Fitting a nanobody to a Listeria DUF1874 protein

This site on a DUF1874 domain-containing protein from Listeria mixes acidic and basic side chains with aromatic and aliphatic ones, across helices, strands and loops. A nanobody has to cover the nonpolar surface while finding partners for the charges it brings close. Structures and outcomes here are all computed, so every verdict reflects a predicted interface and not a measured affinity.

Target sequence: MELAILNSLVCTTEGVYKVERIDVETARKLLKSYHGNWKSYVGHASTANFLSAILKTKIQHSRATFQQRQYQTALCFKLFERVPEKTYYTEFDLERVDYTFFLMKKID

Starting nanobody sequence: QVQLVESGGGLVQVGGSLRLSCVVSGSIRRLNPVGWYRQAPGKRREMVADIFVGSNPYYAGSVKGRFTISRDNAKKTSYLQMNNVKPEDTGVYYCRLDSYNAYWGQGTQVTVSS

Structure prediction before any mutation:
């Protein structure tokens, strides 16, 4: 089943979800474990560029509508502050912004 | 660029108390999240406590009610207050900061003696 990449922790369909916070390295490993079978629903280019730098993988921005299916996993990226609009981010830039990742799995 | 230094470990008697500190240096603005882990000889490193804005602190079941995690973002320091320590609390305690990179301290030894 395709991994969804979201820029918020939000339920898009009614049901029961399991949510857990994960670290950045776990997020990178998860993305690799799907072998490219993932889709971005990140709507802003600046957020997608920032997320791409964090995940070390090109994450395109997309205005596609997402509805989570039963047993589907979503990788949720949550920012706690606005990121500067850049094409390229240095390690210094990336370390100065507060963010986290959640795994959200729909279990019914 | 980012360094974490734990301190406050040592020898403590069963039922005693110990306070561990983790000082973070470098470009990090906030300790969010920050966590404490421990590793006993021959065992895997396990999470002990974790603090994250928007949630109550997390504690492993084996330490809940005895340990308290806190942080002071102005000093870039996290604390682990260990009360009523038990022999199974013996191990190396590490602080961890999850940012662009995962940062670990070098660890501080806690030894609980009877």
């Amino acid at each position: 089943m395709e991994l969804a990449i979201l820029n918020s922790l939000v339920c898009t369909t009614e049901g029961v979800y399991k949510v857990e916070r994960i670290d950045v390295e776990t997020a990178r490993k998860l993305l690799k474990s799907y072998h490219g079978n993932w889709k971005s629903y990140v709507g802003h280019a600046s957020t997608a560029n920032f997320l791409s730098a964090i995940l070390k993988t090109k994450i395109q921005h997309s205005r596609a509508t997402f509805q989570q299916r039963q047993y589907q996993t979503a990788l949720c990226f949550k920012l706690f502050e606005r990121v500067p609009e850049k094409t390229y981010y240095t390690e210094f830039d990336l370390e100065r912004v507060d963010y986290t990742f959640f795994l959200m799995k729909k279990i019914d | 660029q980012v360094q974490l230094v734990e301190s406050g470990g040592g020898l403590v008697q069963v039922g005693g108390s110990l306070r561990l500190s983790c000082v973070v240096s470098g470009s990090i603005r906030r300790l969010n999240p920050v966590g404490w882990y421990r590793q006993a000889p021959g065992k895997r490193r396990e999470m002990v406590a974790d603090i994250f804005v928007g949630s109550n602190p997390y504690y492993a079941g084996s330490v809940k009610g005895r340990f308290t995690i806190s942080r002071d973002n102005a000093k870039k320091t996290s604390y682990l207050q260990m009360n009523n320590v038990k022999p199974e609390d013996t191990g190396v305690y590490y602080c961890r900061l999850d940012s662009y990179n995962a940062y670990w301290g070098q660890g501080t030894q806690v030894t609980v003696s009877s």

Residues are numbered sequentially along each chain, with no antibody numbering scheme. Both chains have an R96 and a D98, so ownership matters. In the starting model, binder R29 and R30 in CDR1 form salt bridges with target E81 and D98, respectively. In CDR2, binder D50 and F52 meet target R21. In CDR3, binder R96 pairs with target D23, and binder Y100 lies against target I54, K56, E91 and L94. Each round mutates the binder and compares it with the baseline, the best design so far.

For binding to the target, is the R30V, R96Q variant an upgrade or a downgrade?

Prediction: A large downgrade. Binder R30 pairs with target D98, and binder R96 with target D23. Neither valine nor glutamine can form a salt bridge, and the variant has no reliable docked position. Lost charge pairing is a likely cause, though the mutations cannot be judged separately. The starting design remains the baseline.

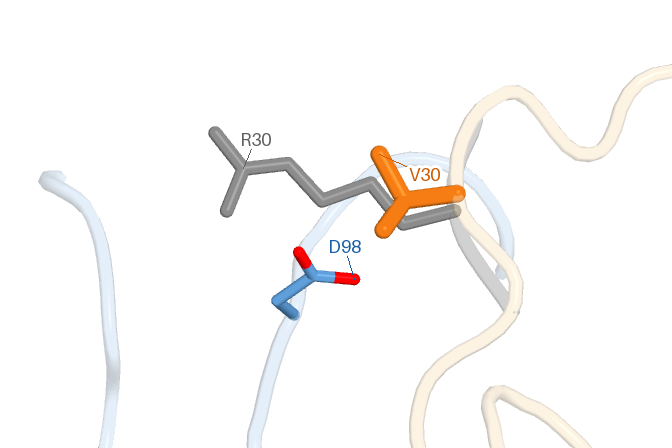
R30V beside target D98, with the old side chain in gray, the new one in orange and target residues in blue. These views use one predicted model apiece and draw its polar contacts as dashes; the discussion ignores those that don't recur across predictions.

Might the R30K, P33G, Y100A variant be expected to bind the target more poorly?

Prediction: No; it should bind better. Binder K30 keeps the salt bridge to target D98, adds one to E81 and lies along target R96 and V97. In CDR1, G33 gives up the proline's contact with target R21. Binder A100 retains the backbone hydrogen bond to target R28 and the contact with L94, but loses the tyrosine's other contacts.

The nanobody also shifts. Binder F52 leaves target F80 and gains D23, the backbone of binder V53 hydrogen-bonds to target T100, and binder R96 gains a salt bridge to target E25. Smaller side chains may allow this better fit, but no single mutation can take the credit. All three enter the baseline.

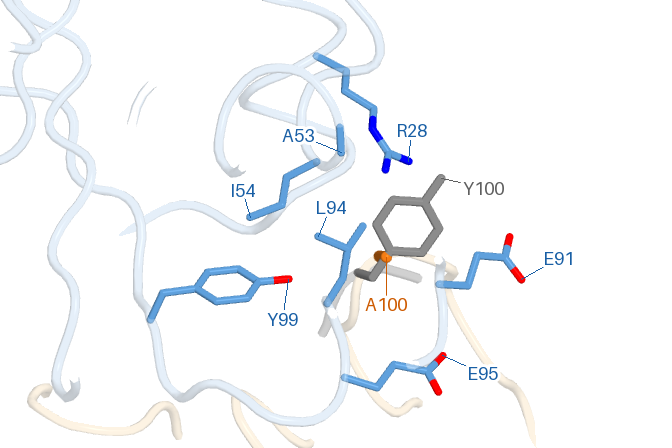
Y100A with target R28, I54, E91, L94 and Y99.

What does D98E do to the nanobody's binding?

Prediction: It severely impairs binding. Binder D98, in CDR3, rests against target D23 and V24 and hydrogen-bonds to the V24 backbone, despite sharing the charge of D23. Glutamate keeps that charge but is one carbon longer, and the model finds no dependable complex. The hydrogen bond may require aspartate's shorter reach. The baseline stands.

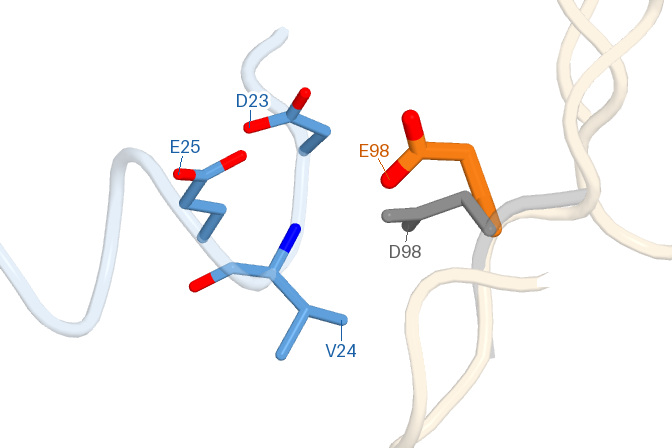
D98E with target D23, V24 and E25.

Is G54N an upgrade or a downgrade for binding?

Prediction: A steep downgrade, so glycine stays. Binder G54, in CDR2, only grazes target F80 and F102, yet the asparagine variant cannot be placed with confidence. Such faint contacts do not explain the result. The loop may need a backbone shape that favors glycine, or lack room for a side chain.

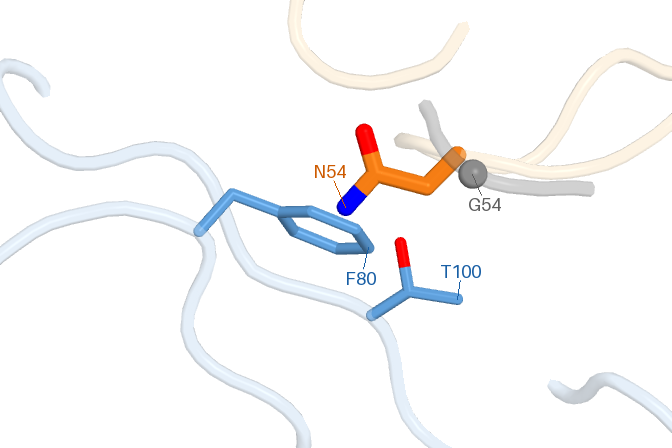
G54N with target F80 and T100.

Might the K30R, D98N variant bind more poorly?

Prediction: Yes, much poorer binding is expected. Binder K30 bridges target E81 and D98, while binder D98 bonds to the backbone of target V24. Arginine preserves the positive charge and asparagine removes the repulsion with target D23, but no convincing complex emerges. Since the starting design docks with R30, suspicion falls on asparagine, a weaker hydrogen-bond acceptor than aspartate, though this pair cannot prove it. Neither mutation is kept.

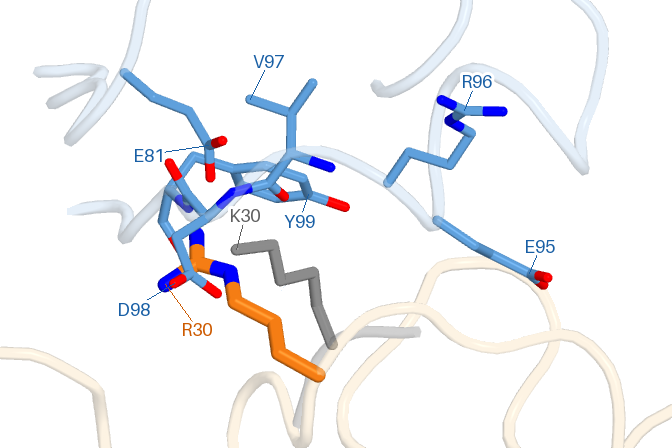
K30R with target E81, R96, V97 and D98.

What do F52G and S55D together do to binding?

Prediction: They greatly impair it. Binder F52 presses against target R21, D23 and T100, and nearby binder S55 brushes R21 and F102. Glycine removes the whole ring, while aspartate adds a charge at the edge of that patch. The variant has no settled position, plausibly from lost packing, although either mutation could contribute. The baseline is unchanged.

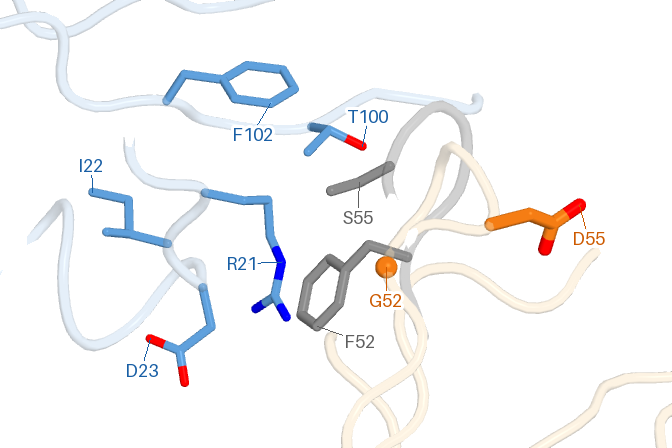
F52G and S55D with target R21, D23, T100 and F102.

For binding to the target, is D98K an upgrade or a downgrade?

Prediction: A major downgrade, and D98 stays. A lysine here might seem to complement target D23 and E25, yet the modelled complex becomes unreliable. Lysine is long and cannot accept the hydrogen bond that aspartate takes from the target V24 backbone. Together with the glutamate and asparagine variants, this suggests that a short, strong acceptor matters more than relieving the nearby repulsion.

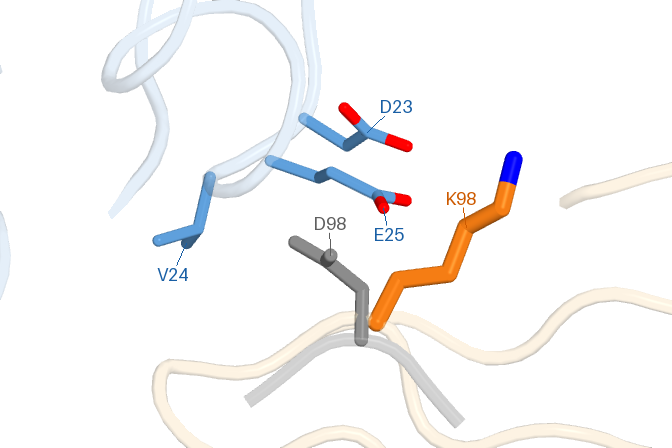
D98K with target D23, V24 and E25.

Should the F52M, N101D variant be expected to bind more poorly?

Prediction: Yes, far more poorly. Methionine replaces the flat ring lying on target R21, D23 and T100 with a flexible chain. In CDR3, binder N101 hydrogen-bonds to target E91, and aspartate would exchange that donor for a like charge. Either change could explain why no trustworthy docking remains, and both are dropped.

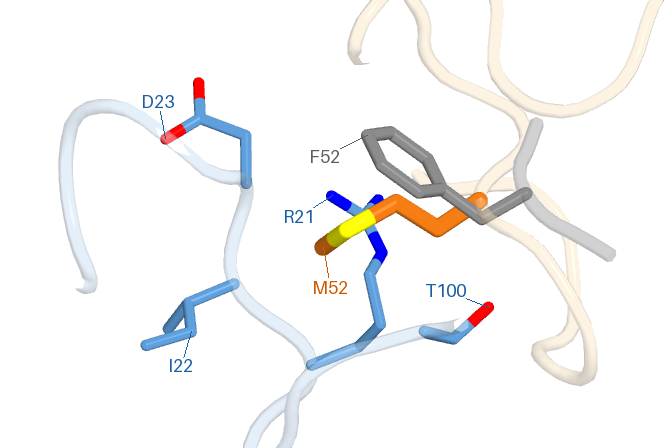
F52M with target R21, I22, D23 and T100.

How do R29H and S99E affect binding?

Prediction: They impair it sharply. In the baseline, binder R29 lies against target R96, a like charge, and binder S99 in CDR3 skims target V24, E95 and Y99. Histidine should ease the first repulsion, but glutamate may create another with E95. The variant lacks a credible binding position, and the blame cannot be divided. The baseline holds.

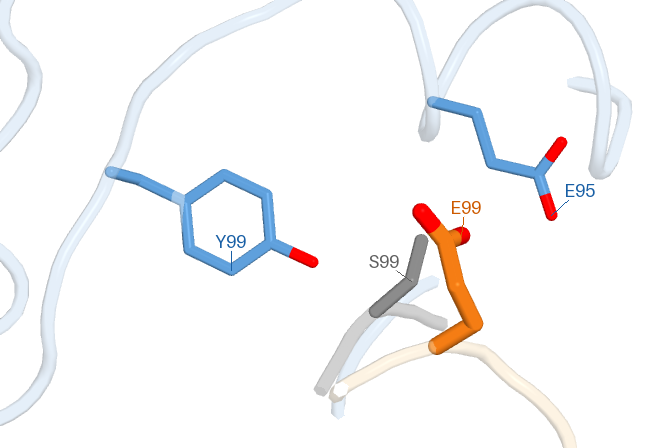
S99E with target E95 and Y99.

Is the R29S, V53S variant an upgrade or a downgrade for binding?

Prediction: An upgrade. Binder S29 only lightly contacts target E95 and R96, and the clash of positive charges is gone. In CDR2, S53 keeps valine's contact with target F80 and its backbone hydrogen bond to T100, and adds a hydrogen bond to target D98. Binder K30 loses its salt bridge to that aspartate. Less repulsion and the new bond may outweigh the loss, though their shares are unknown. Both serines join the baseline.

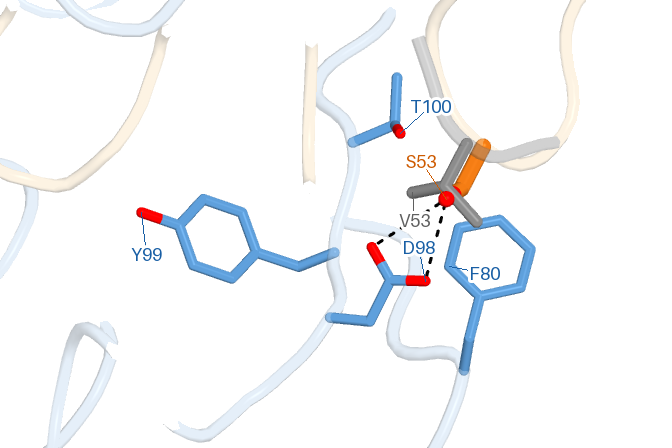
V53S with target F80, D98, Y99 and T100.

With serine now next door, might G54N weaken binding?

Prediction: Yes, much weaker binding is expected. Binder G54 still makes only glancing contact with target F80 and F102, and asparagine again leaves the docking uncertain. The same result beside either valine or serine suggests a need for glycine's shape or small size. G54 is retained.

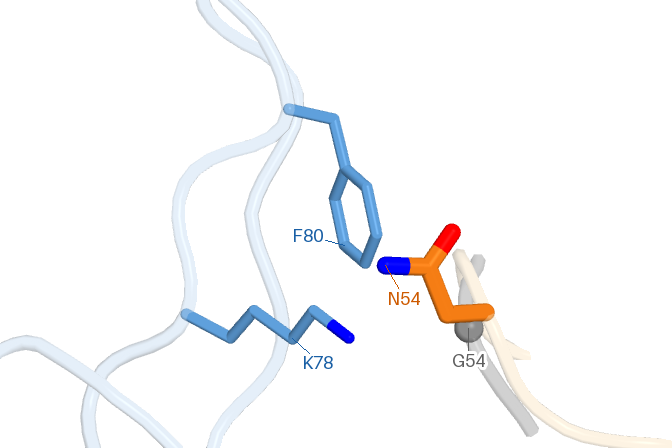
G54N with target K78 and F80.

What does S55G do to binding?

Prediction: It strongly impairs binding. Binder S55 now sits against target R21 and F102. Glycine removes that small side chain and frees the backbone, and no well-defined complex remains. Lost packing or a looser CDR2 could be responsible. The baseline keeps S55.

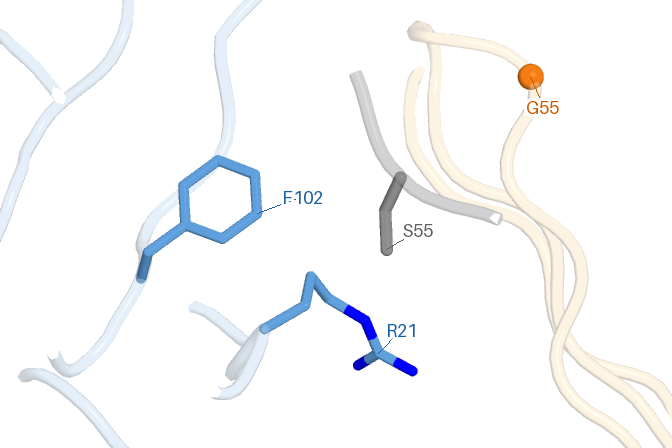
S55G with target R21 and F102.

On the current baseline, is D98E an upgrade or a downgrade?

Prediction: A large downgrade. Binder D98 still touches target D23 and V24 and bonds to the V24 backbone, and the glutamate variant again cannot be docked reliably. This supports the inference that length matters even when charge is preserved. Aspartate stays.

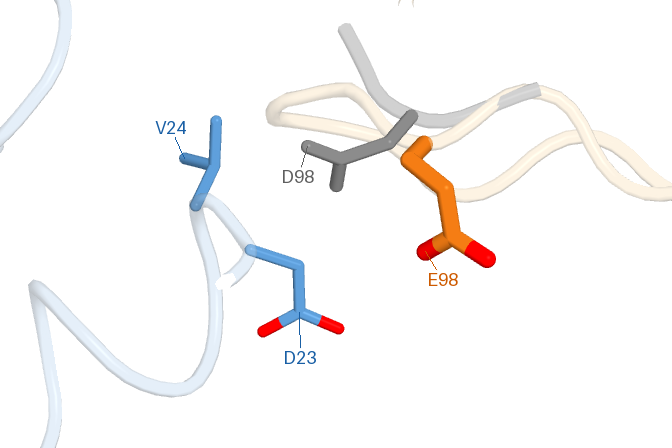
D98E with target D23 and V24.

Might the N32R variant be expected to bind more poorly?

Prediction: No; it should bind better. Binder N32, in CDR1, hydrogen-bonds to the backbone of target V97. Arginine instead stretches along target D98 and Y99, hydrogen-bonding to both the backbone and the side chain of Y99. Its length and multiple donors appear to suit this spot, although no salt bridge with target D98 is seen. Target E95 also changes partners, gaining a hydrogen bond from binder S99 while losing those from binder S27 and Y103, along with the packing of Y103. This mutation alone produces the predicted gain, and it enters the baseline.

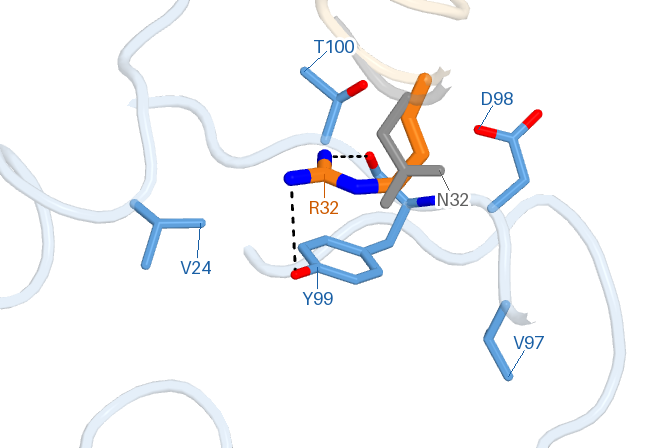
N32R with target V97, D98, Y99 and T100.

What do I28L and S55D do to binding?

Prediction: They badly impair it. Binder I28, in CDR1, is scarcely in contact with target E95, while binder S55 rests on target R21. Aspartate might be expected to attract that arginine, but the variant finds no secure position. The contacts offer no clear reason, and the leucine may contribute. Still, every variant replacing S55 has fared poorly. The baseline stands.

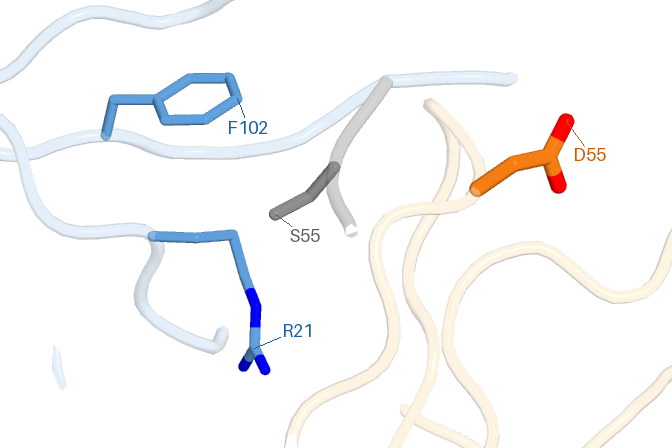
S55D with target R21 and F102.

For binding, is the F52I, S99M, Y103W variant an upgrade or a downgrade?

Prediction: A severe downgrade. Branched isoleucine replaces the ring against target R21, D23 and T100. Methionine removes the hydroxyl that bonds to target E95, and tryptophan enlarges binder Y103, which hardly reaches E95. The complex can no longer be modelled with confidence. Lost ring packing and the lost hydrogen bond are plausible causes, but neither is isolated. None of these mutations is kept.

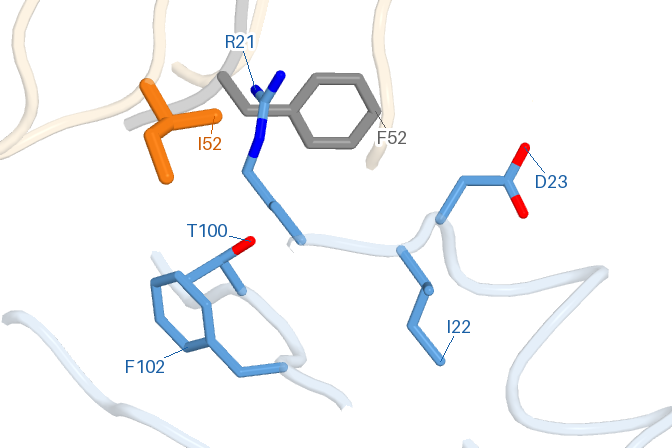
F52I with target R21, D23, T100 and F102.

Might the G54N, S99R variant bind more poorly?

Prediction: Yes, far poorer binding is expected. Arginine could in principle replace the hydrogen bond from binder S99 to target E95 with a salt bridge, but no reliable complex forms in the model. G54N, beside target F80 and F102, has the same effect alone on earlier baselines, so this round says little about arginine. The baseline is unchanged.

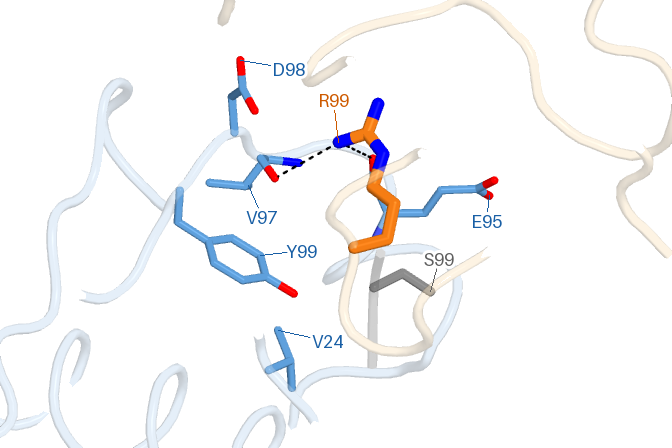
S99R with target V24, E95, V97 and Y99.

The best design overall is the baseline that follows N32R, carrying R29S, R30K, N32R, P33G, V53S and Y100A. Its modelled interface is confident, and it is predicted to bind far better than the starting nanobody.

Final nanobody sequence: QVQLVESGGGLVQVGGSLRLSCVVSGSISKLRGVGWYRQAPGKRREMVADIFSGSNPYYAGSVKGRFTISRDNAKKTSYLQMNNVKPEDTGVYYCRLDSANAYWGQGTQVTVSS

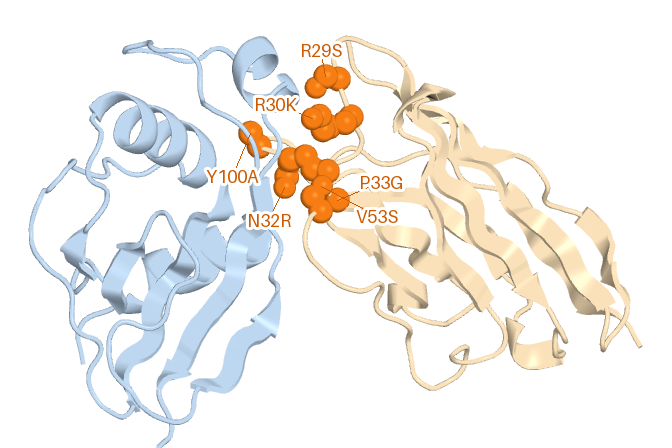
The whole final complex, with the target in pale blue, the binder in pale orange and side chains that differ from the start as orange spheres.

The predictions favor positive, hydrogen-bonding side chains at well-placed positions: binder K30 paired with target E81, R32 along target D98 and Y99, and binder R96 bridging target D23 and E25. Binder D50, never varied, supplies the negative partner for target R21. In CDR2, they favor an aromatic ring at 52, though it is only replaced alongside other mutations, followed by small residues: S53 bonding to target D98 and T100, glycine at 54, and S55 against target R21.

In CDR3, they favor aspartate at binder position 98 for the backbone of target V24. The best model also has S99 and N101 donating hydrogen bonds to target E95 and E91, while alanine suffices at 100 for the backbone bond to target R28 and contact with L94.

The predictions argue against lengthening or reversing binder D98, putting asparagine at 54 or removing the serine at 55. Less certainly, they discourage a positive charge at binder position 29, beside target R96, and acids facing target E91 or E95. Throughout, a charge appears useful only when its side chain also fits the space and reaches its partner.